Side-chain substitutions in a nanobody directed at the anti-sigma F factor antagonist

The target is the anti-sigma F factor antagonist from Eubacteriales, with the sequence: MELDLEIRQDTLIVRPQGELDLGVADLLRHTLEDYLNRYNVRHLVLNLSRVTFIDSSCLGVILGRYKRLAREGGKVSLVGLQPHVHRICELSGLFQVMGEYSTEEEAIARAG

The starting nanobody, numbered sequentially rather than by an antibody scheme, is: QVQLQESGGGLVQPGGSLRLSCAASGSTSNILLTGWYRQAPGKQRELVAAINKKSNSIYADSVKGRFTISRDNAKNTVYLQMNSLKPEDTAVYYCTALTWDYDPPYWGQGTQVTVSS

Predicted starting complex, target first:
């Protein structure tokens, strides 16, 4: 897993690449927690356009960060979901609590 | 908390069938998605099939038409019926449960499925 992160004011943009599976779930969790602890993040933008596989362990990481942010009025946006990843996110119910967008710019503009 | 108990793995000849079961106990009302994943030696873990509480399901292309995921809500059990098994299906099969109230998903210990002549 390669991971690119960018802070823009209160928005954290995260661009993972490859497979988000059990082998990387702890790394992903700790990295996101570190940034959320270090910065006053109100919007987490997950650009998954280069993610070809995700399992329940990393879906749980994403959901856990949503729950943490939501307690303080923050939000999570999903960007660029490939078809297979989109289907598992849909089946898991993530779209009930997270917005889905085609581009980072669209996610940032609409979430405010 | 959720506990997952898997069963049904084993050795089978090509063309044969196996039925895997994943019985969930504990706080099962919080389960969002139950899935079967597999990992062959030296390969990455891959989704086989997943099912939600409304019985909507998804399958990996490699198993579509051969495997069927189903659930029995009264027993809190999810099944994977594996038909027309091929040597390429040889793997450790893991049941998982994504829940609303717990960050890491729950995983079973895995059950070996071996398809060999």
């Amino acid at each position: 897993m390669e991971l690119d992160l960018e802070i823009r004011q209160d928005t954290l943009i995260v661009r993972p690449q490859g497979e988000l599976d059990l082998g990387v779930a702890d790394l992903l969790r700790h990295t996101l927690e570190d940034y959320l602890n270090r910065y006053n993040v109100r919007h987490l933008v997950l650009n998954l356009s280069r993610v070809t596989f995700i399992d329940s362990s990393c879906l749980g990481v994403i959901l856990g960060r949503y729950k943490r942010l939501a307690r303080e009025g923050g939000k999570v946006s999903l960007v660029g979901l490939q078809p297979h990843v989109h289907r598992i996110c849909e089946l898991s119910g993530l779209f009930q609590v997270m917005g889905e967008y085609s581009t980072e710019e669209e996610a940032i503009a609409r979430a405010g | 908390q959720v506990q997952l108990q898997e069963s049904g793995g084993g050795l089978v000849q090509p063309g044969g069938s196996l039925r895997l079961s994943c019985a969930a106990s504990g706080s099962t009302s919080n389960i969002l998605l139950t899935g079967w994943y597999r990992q062959a030696p030296g390969k990455q873990r891959e989704l086989v099939a997943a099912i939600n509480k409304k019985s909507n399901s998804i399958y990996a292309d490699s198993v579509k038409g051969r495997f069927t995921i189903s659930r029995d809500n009264a027993k809190n059990t999810v099944y994977l019926q594996m038909n027309s098994l091929k040597p390429e299906d040889t793997a450790v099969y893991y049941c998982t449960a994504l829940t609303w109230d717990y960050d890491p998903p729950y995983w079973g210990q895995g059950t070996q499925v071996t398809v060999s002549s």

All structures described here, and every gain, loss or lack of change in binding, are computed rather than measured.

The first variant, N52→T in the binder's CDR2, is predicted to weaken binding greatly. N52 rests against target L91, whereas the threonine variant cannot be placed reliably on the target. Threonine branches close to the backbone, which may suit this spot poorly, but without a dependable structure that is conjecture.

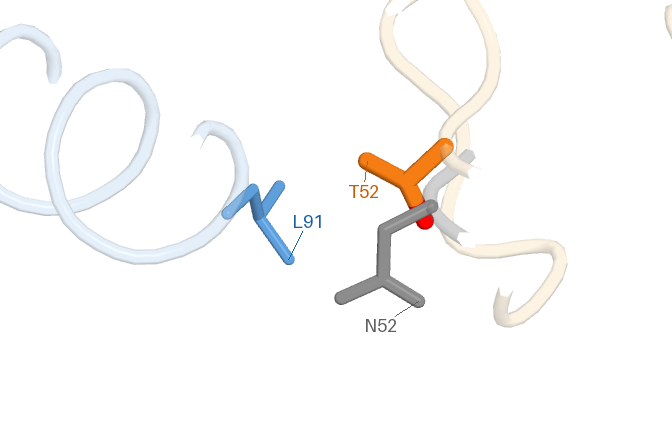
N52→T beside target L91, with the old side chain in gray, the new one in orange and the target in blue. These views use one predicted model apiece and draw its polar contacts as dashes; the discussion ignores those that don't recur across predictions.

L32→D, in CDR1, gives a large predicted loss. The leucine only grazes target L63, L91 and S92, yet no trustworthy complex emerges once it is replaced. A carboxylate may be costly to strip of water beside these largely nonpolar residues.

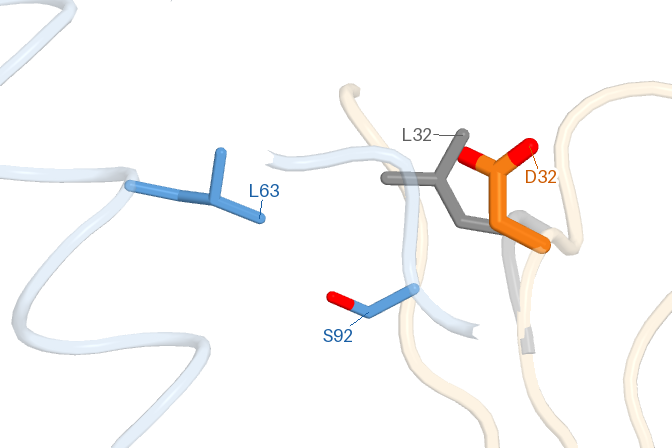
L32→D with target L63 and S92.

With L98→Y, in CDR3, computed binding goes down sharply. Binder L98 lies against L59 on a target helix, and the tyrosine variant has no well-defined binding mode. A rigid phenol ring plausibly demands more room than this site offers.

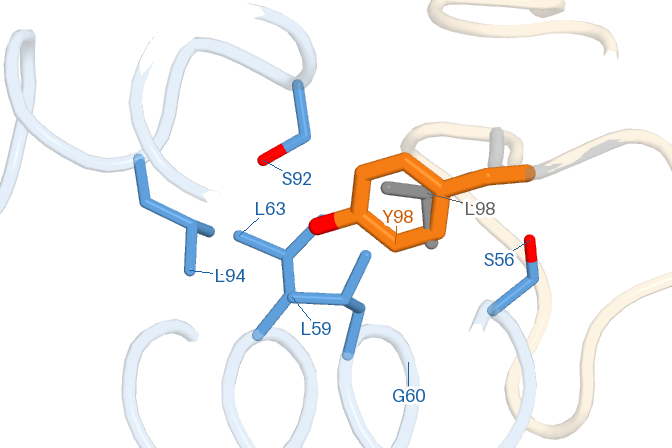
L98→Y among target S56, L59, G60, L63, S92 and L94.

The combination N52→I + W100→D + D103→I is strongly disfavored by the calculation, and its position on the target is uncertain. In the starting design, besides the N52 contact with target L91, binder W100 lies against target L63, Y66 and V97. Binder D103 forms salt bridges with target R29 and R65 and a hydrogen bond to the backbone of V61. The variant puts charge at a hydrophobic site and removes it from a basic one, although no single substitution can be assigned the loss.

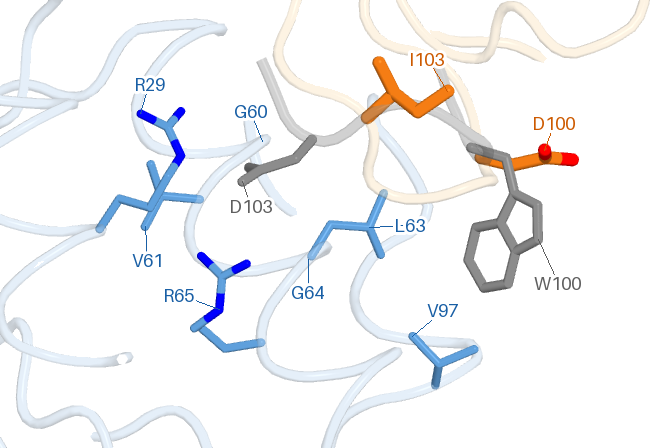
W100→D and D103→I laid onto the earlier design's pose, near target R29, V61, L63, R65 and V97.

The L98→F variant is expected to be a weaker binder. Phenylalanine keeps the contact with target L59 and extends to S56, G60, L63 and S92, while binder D103 stops packing against target R29. Touching more of the target is therefore not necessarily an advantage. As with tyrosine, the ring may crowd the helix and disturb the seating of CDR3.

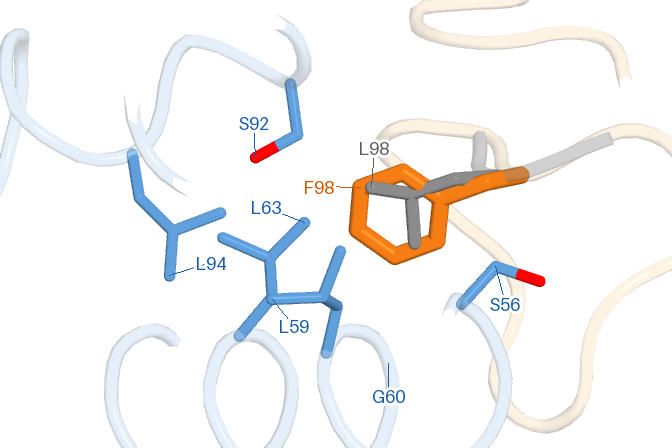
L98→F among target S56, L59, G60, L63, S92 and L94.

For L33→R, in CDR1, the predicted loss is large. Binder L33 nestles against target I88, L91 and S92, and with arginine there the model finds no convincing arrangement. This mostly hydrophobic patch probably accommodates a long, charged side chain badly.

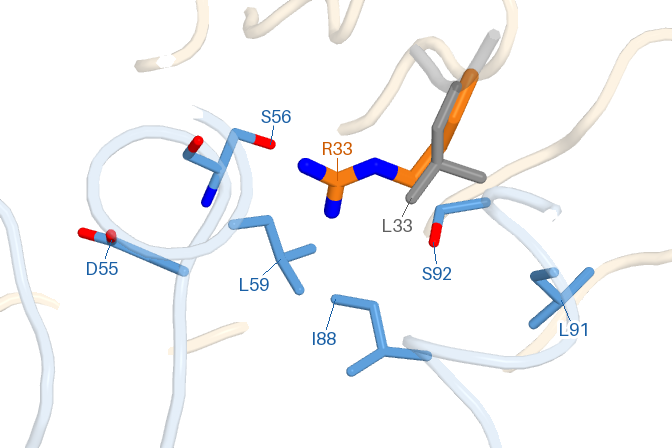
L33→R laid onto the earlier design's pose, near target D55, L59, I88, L91 and S92.

L32→Y is predicted to weaken binding severely, again leaving the complex poorly defined. The faint contacts of leucine with target L63, L91 and S92 do not explain why both aspartate and tyrosine fare so badly. Binder L32 may help to shape CDR1 itself. The starting design remains the current lead.

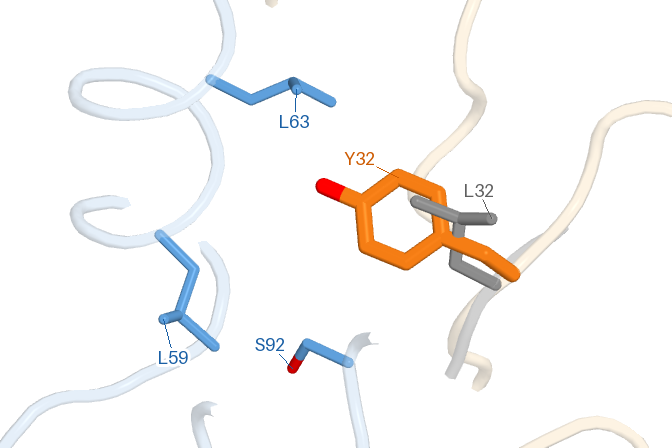
L32→Y with target L59, L63 and S92.

P104→Y, in CDR3, brings a predicted gain. Proline scarcely reaches target R29, but tyrosine packs against it, as suits an aromatic ring beside an arginine. Binder D103 gives up its packing and salt bridge with R29 and pairs with target K67, while binder L47 takes over from Y37 against target F53. The benefit may come from the new packing, these adjustments, or both. This variant becomes the current lead.

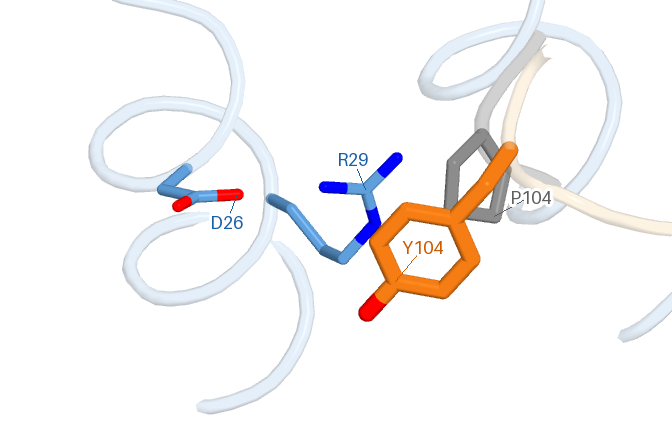
P104→Y near target D26 and R29.

When L33→F is made on the new lead, computed binding goes down steeply. Phenylalanine retains target L91 and S92 but exchanges I88 for L59, and the salt bridge from binder D103 to target K67 disappears. The larger ring appears to shift the fit unfavorably in this sequence context, despite being hydrophobic.

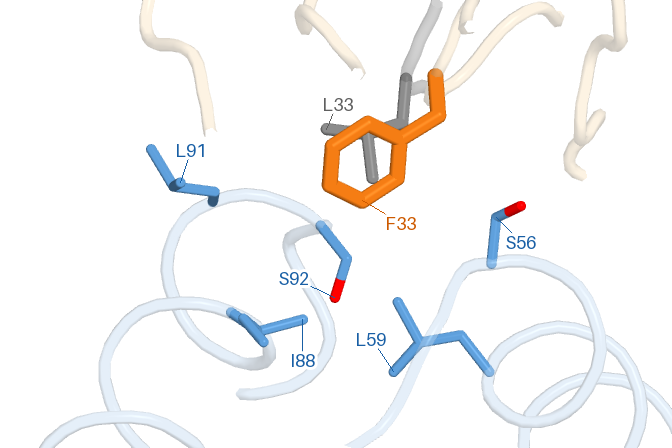
L33→F among target S56, L59, I88, L91 and S92.

L33→S + Y59→G + T99→D is expected to yield a much weaker binder. Serine donates or accepts a hydrogen bond with target S92, but the leucine's packing against I88, L91 and S92 is gone. Binder position 59 has no persistent target contact with either residue, and position 99 merely brushes target L63 in both. Lost hydrophobic packing is a reasonable suspect, though the flexible glycine or the added charge could also contribute.

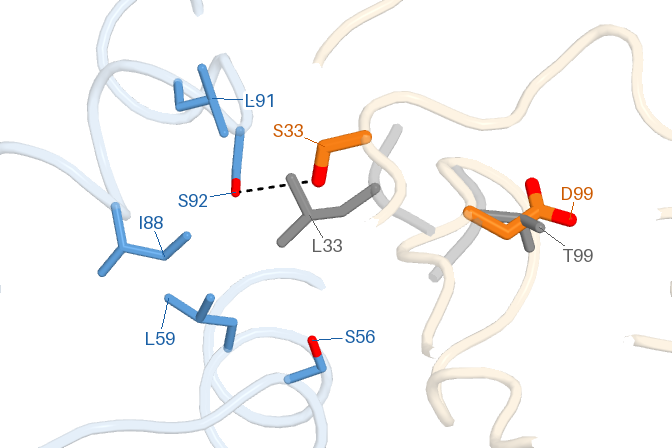
L33→S and T99→D, shown with target S56, L59, I88, L91 and S92.

W100→V, in CDR3, is heavily disfavored by the calculation. The backbone hydrogen bond to target K67 survives, but valine no longer makes the indole's contacts with L63, Y66 and V97. Binder D103 also loses its salt bridge to K67. The site evidently needs reach and surface area as well as hydrophobic character.

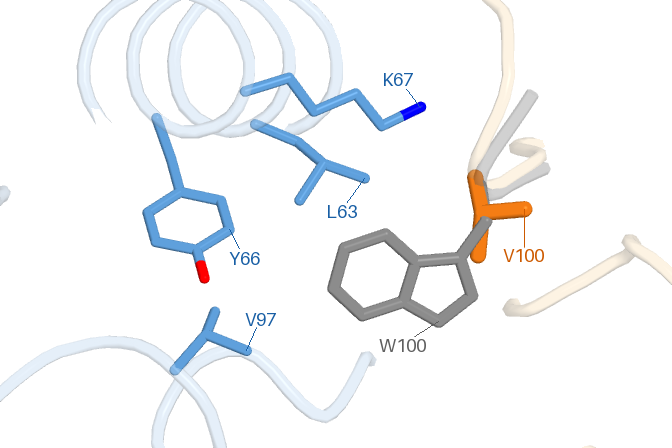
W100→V with target L63, Y66, K67 and V97.

K54→A, in CDR2, leaves computed binding essentially unchanged. Neither lysine nor alanine engages the target consistently, so trimming this side chain presumably costs little. The substitution is not retained, and the current lead still carries only P104→Y.

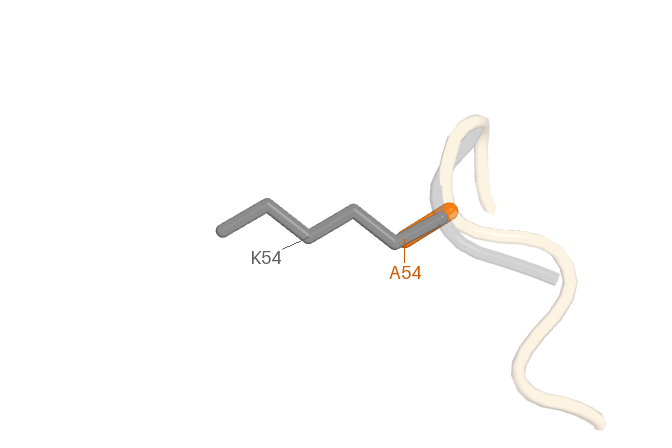
K54→A, with no target residue near enough to be drawn.

Together, L33→F + N56→D + P105→L are predicted to strengthen binding. Binder F33 again contacts target L59, L91 and S92, while binder D56 stays against target L91 and binder L105 against target S56 and S57. The surroundings shift more noticeably. Binder Y37 gains packing with target L22 but loses a hydrogen bond to the backbone of target S56, which binder L98 now touches. Binder L47 moves from target F53 to D55, and binder I58 leaves target R87. Since L33→F alone gave a large predicted loss on the same lead, one or both companions must alter the balance, perhaps by reseating the nanobody. All three substitutions pass into the current lead.

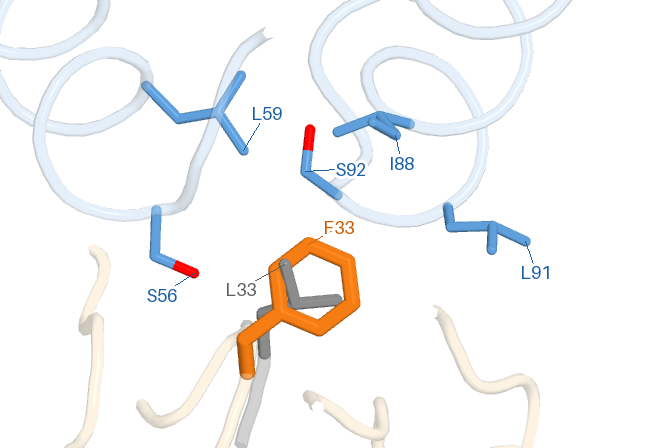
L33→F among target S56, L59, I88, L91 and S92.

L98→K results in a large predicted loss. Leucine at this stage contacts target S56 and L59, whereas the lysine variant has no reliable bound structure. Burying a charge here is probably unfavorable. Considered with the two aromatic replacements, this suggests that the site selects for both modest size and nonpolar character.

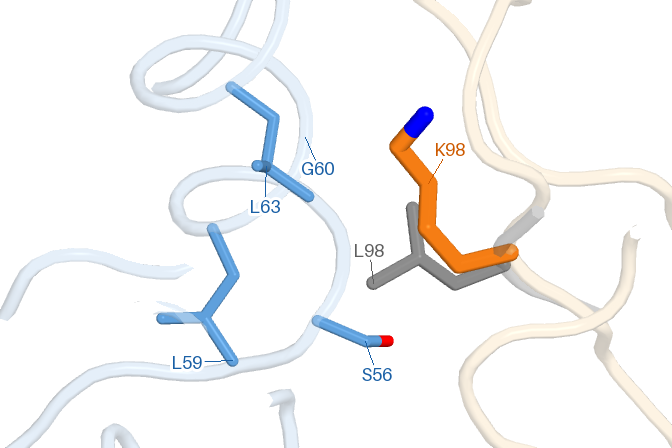
L98→K with target S56, L59, G60 and L63.

D56→Y, in CDR2, makes computed binding go down substantially. Aspartate touches target L91, and tyrosine spreads onto R87 and I88 as well. However, binder F33 loses L91, binder L47 leaves target D55, and both L47 and binder I58 meet target F53. The bulky ring may be displacing its neighbors from a better arrangement.

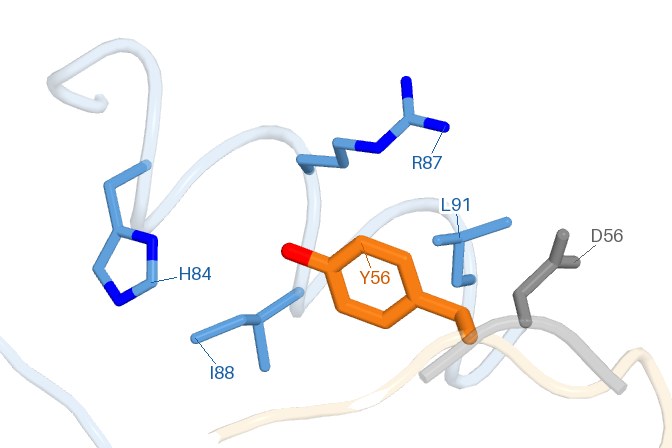
D56→Y with target H84, R87, I88 and L91.

I58→Q, also in CDR2, is favored by the calculation. Glutamine preserves the packing of isoleucine against target I88 and adds a hydrogen bond to the backbone of I54, in a target loop. Binder L47 also regains target F53. The likely advantage is that glutamine offers both a nonpolar stem and an amide able to satisfy the loop's backbone. The substitution is carried forward.

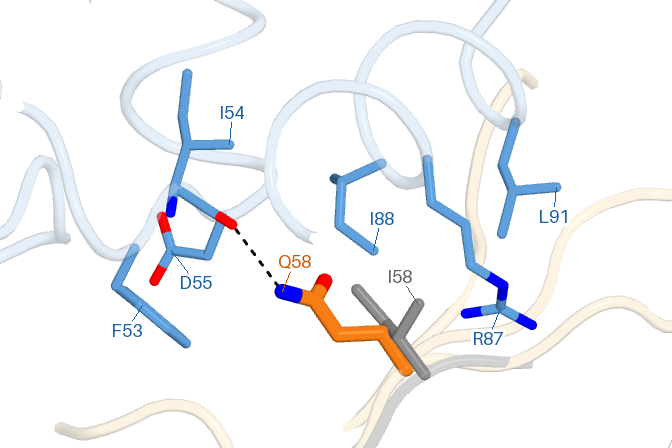
I58→Q with target F53, I54, D55, R87, I88 and L91.

The best design overall thus carries L33→F + N56→D + I58→Q + P104→Y + P105→L. It is expected to be a much stronger binder than the starting nanobody, and its interface is modelled with confidence. Its sequence is: QVQLQESGGGLVQPGGSLRLSCAASGSTSNILFTGWYRQAPGKQRELVAAINKKSDSQYADSVKGRFTISRDNAKNTVYLQMNSLKPEDTAVYYCTALTWDYDYLYWGQGTQVTVSS

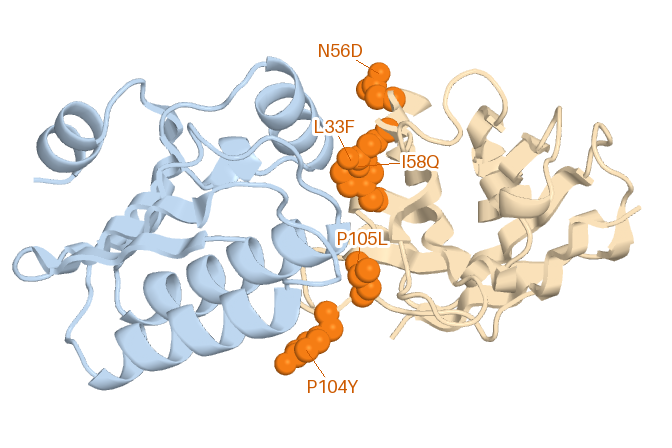
The whole final complex, with the target in pale blue, the binder in pale orange and the side chains that differ from the start as orange spheres.

The predictions favor a binder that covers the target's hydrophobic helical surface with closely fitted side chains. Position 100 needs a large aromatic, here tryptophan, to span target L63, Y66 and V97. Position 98 prefers leucine near target S56 and L59. Position 33 calls for a hydrophobic residue against target L91 and S92, with phenylalanine favored only in company with D56 and L105. Binder L32 and N52 are best kept, the latter hydrogen bonding to the backbone of target L91 in the final model.

Around this core, the calculations favor tyrosine at 104 against target R29, a compact polar residue at 56, and glutamine at 58 to reach the backbone of target I54. Binder D103 supplies an acidic partner for target R65, although it was never varied alone. Framework residues Y37, R45, L47 and W107 complete the interface over the target loops bearing L22, F53 and D55, while binder position 54 tolerates alanine. The changes to avoid are charges at 32, 33 or 98, a small side chain at 100, and aromatic rings at 32, 56 or 98, even where a ring touches more of the target.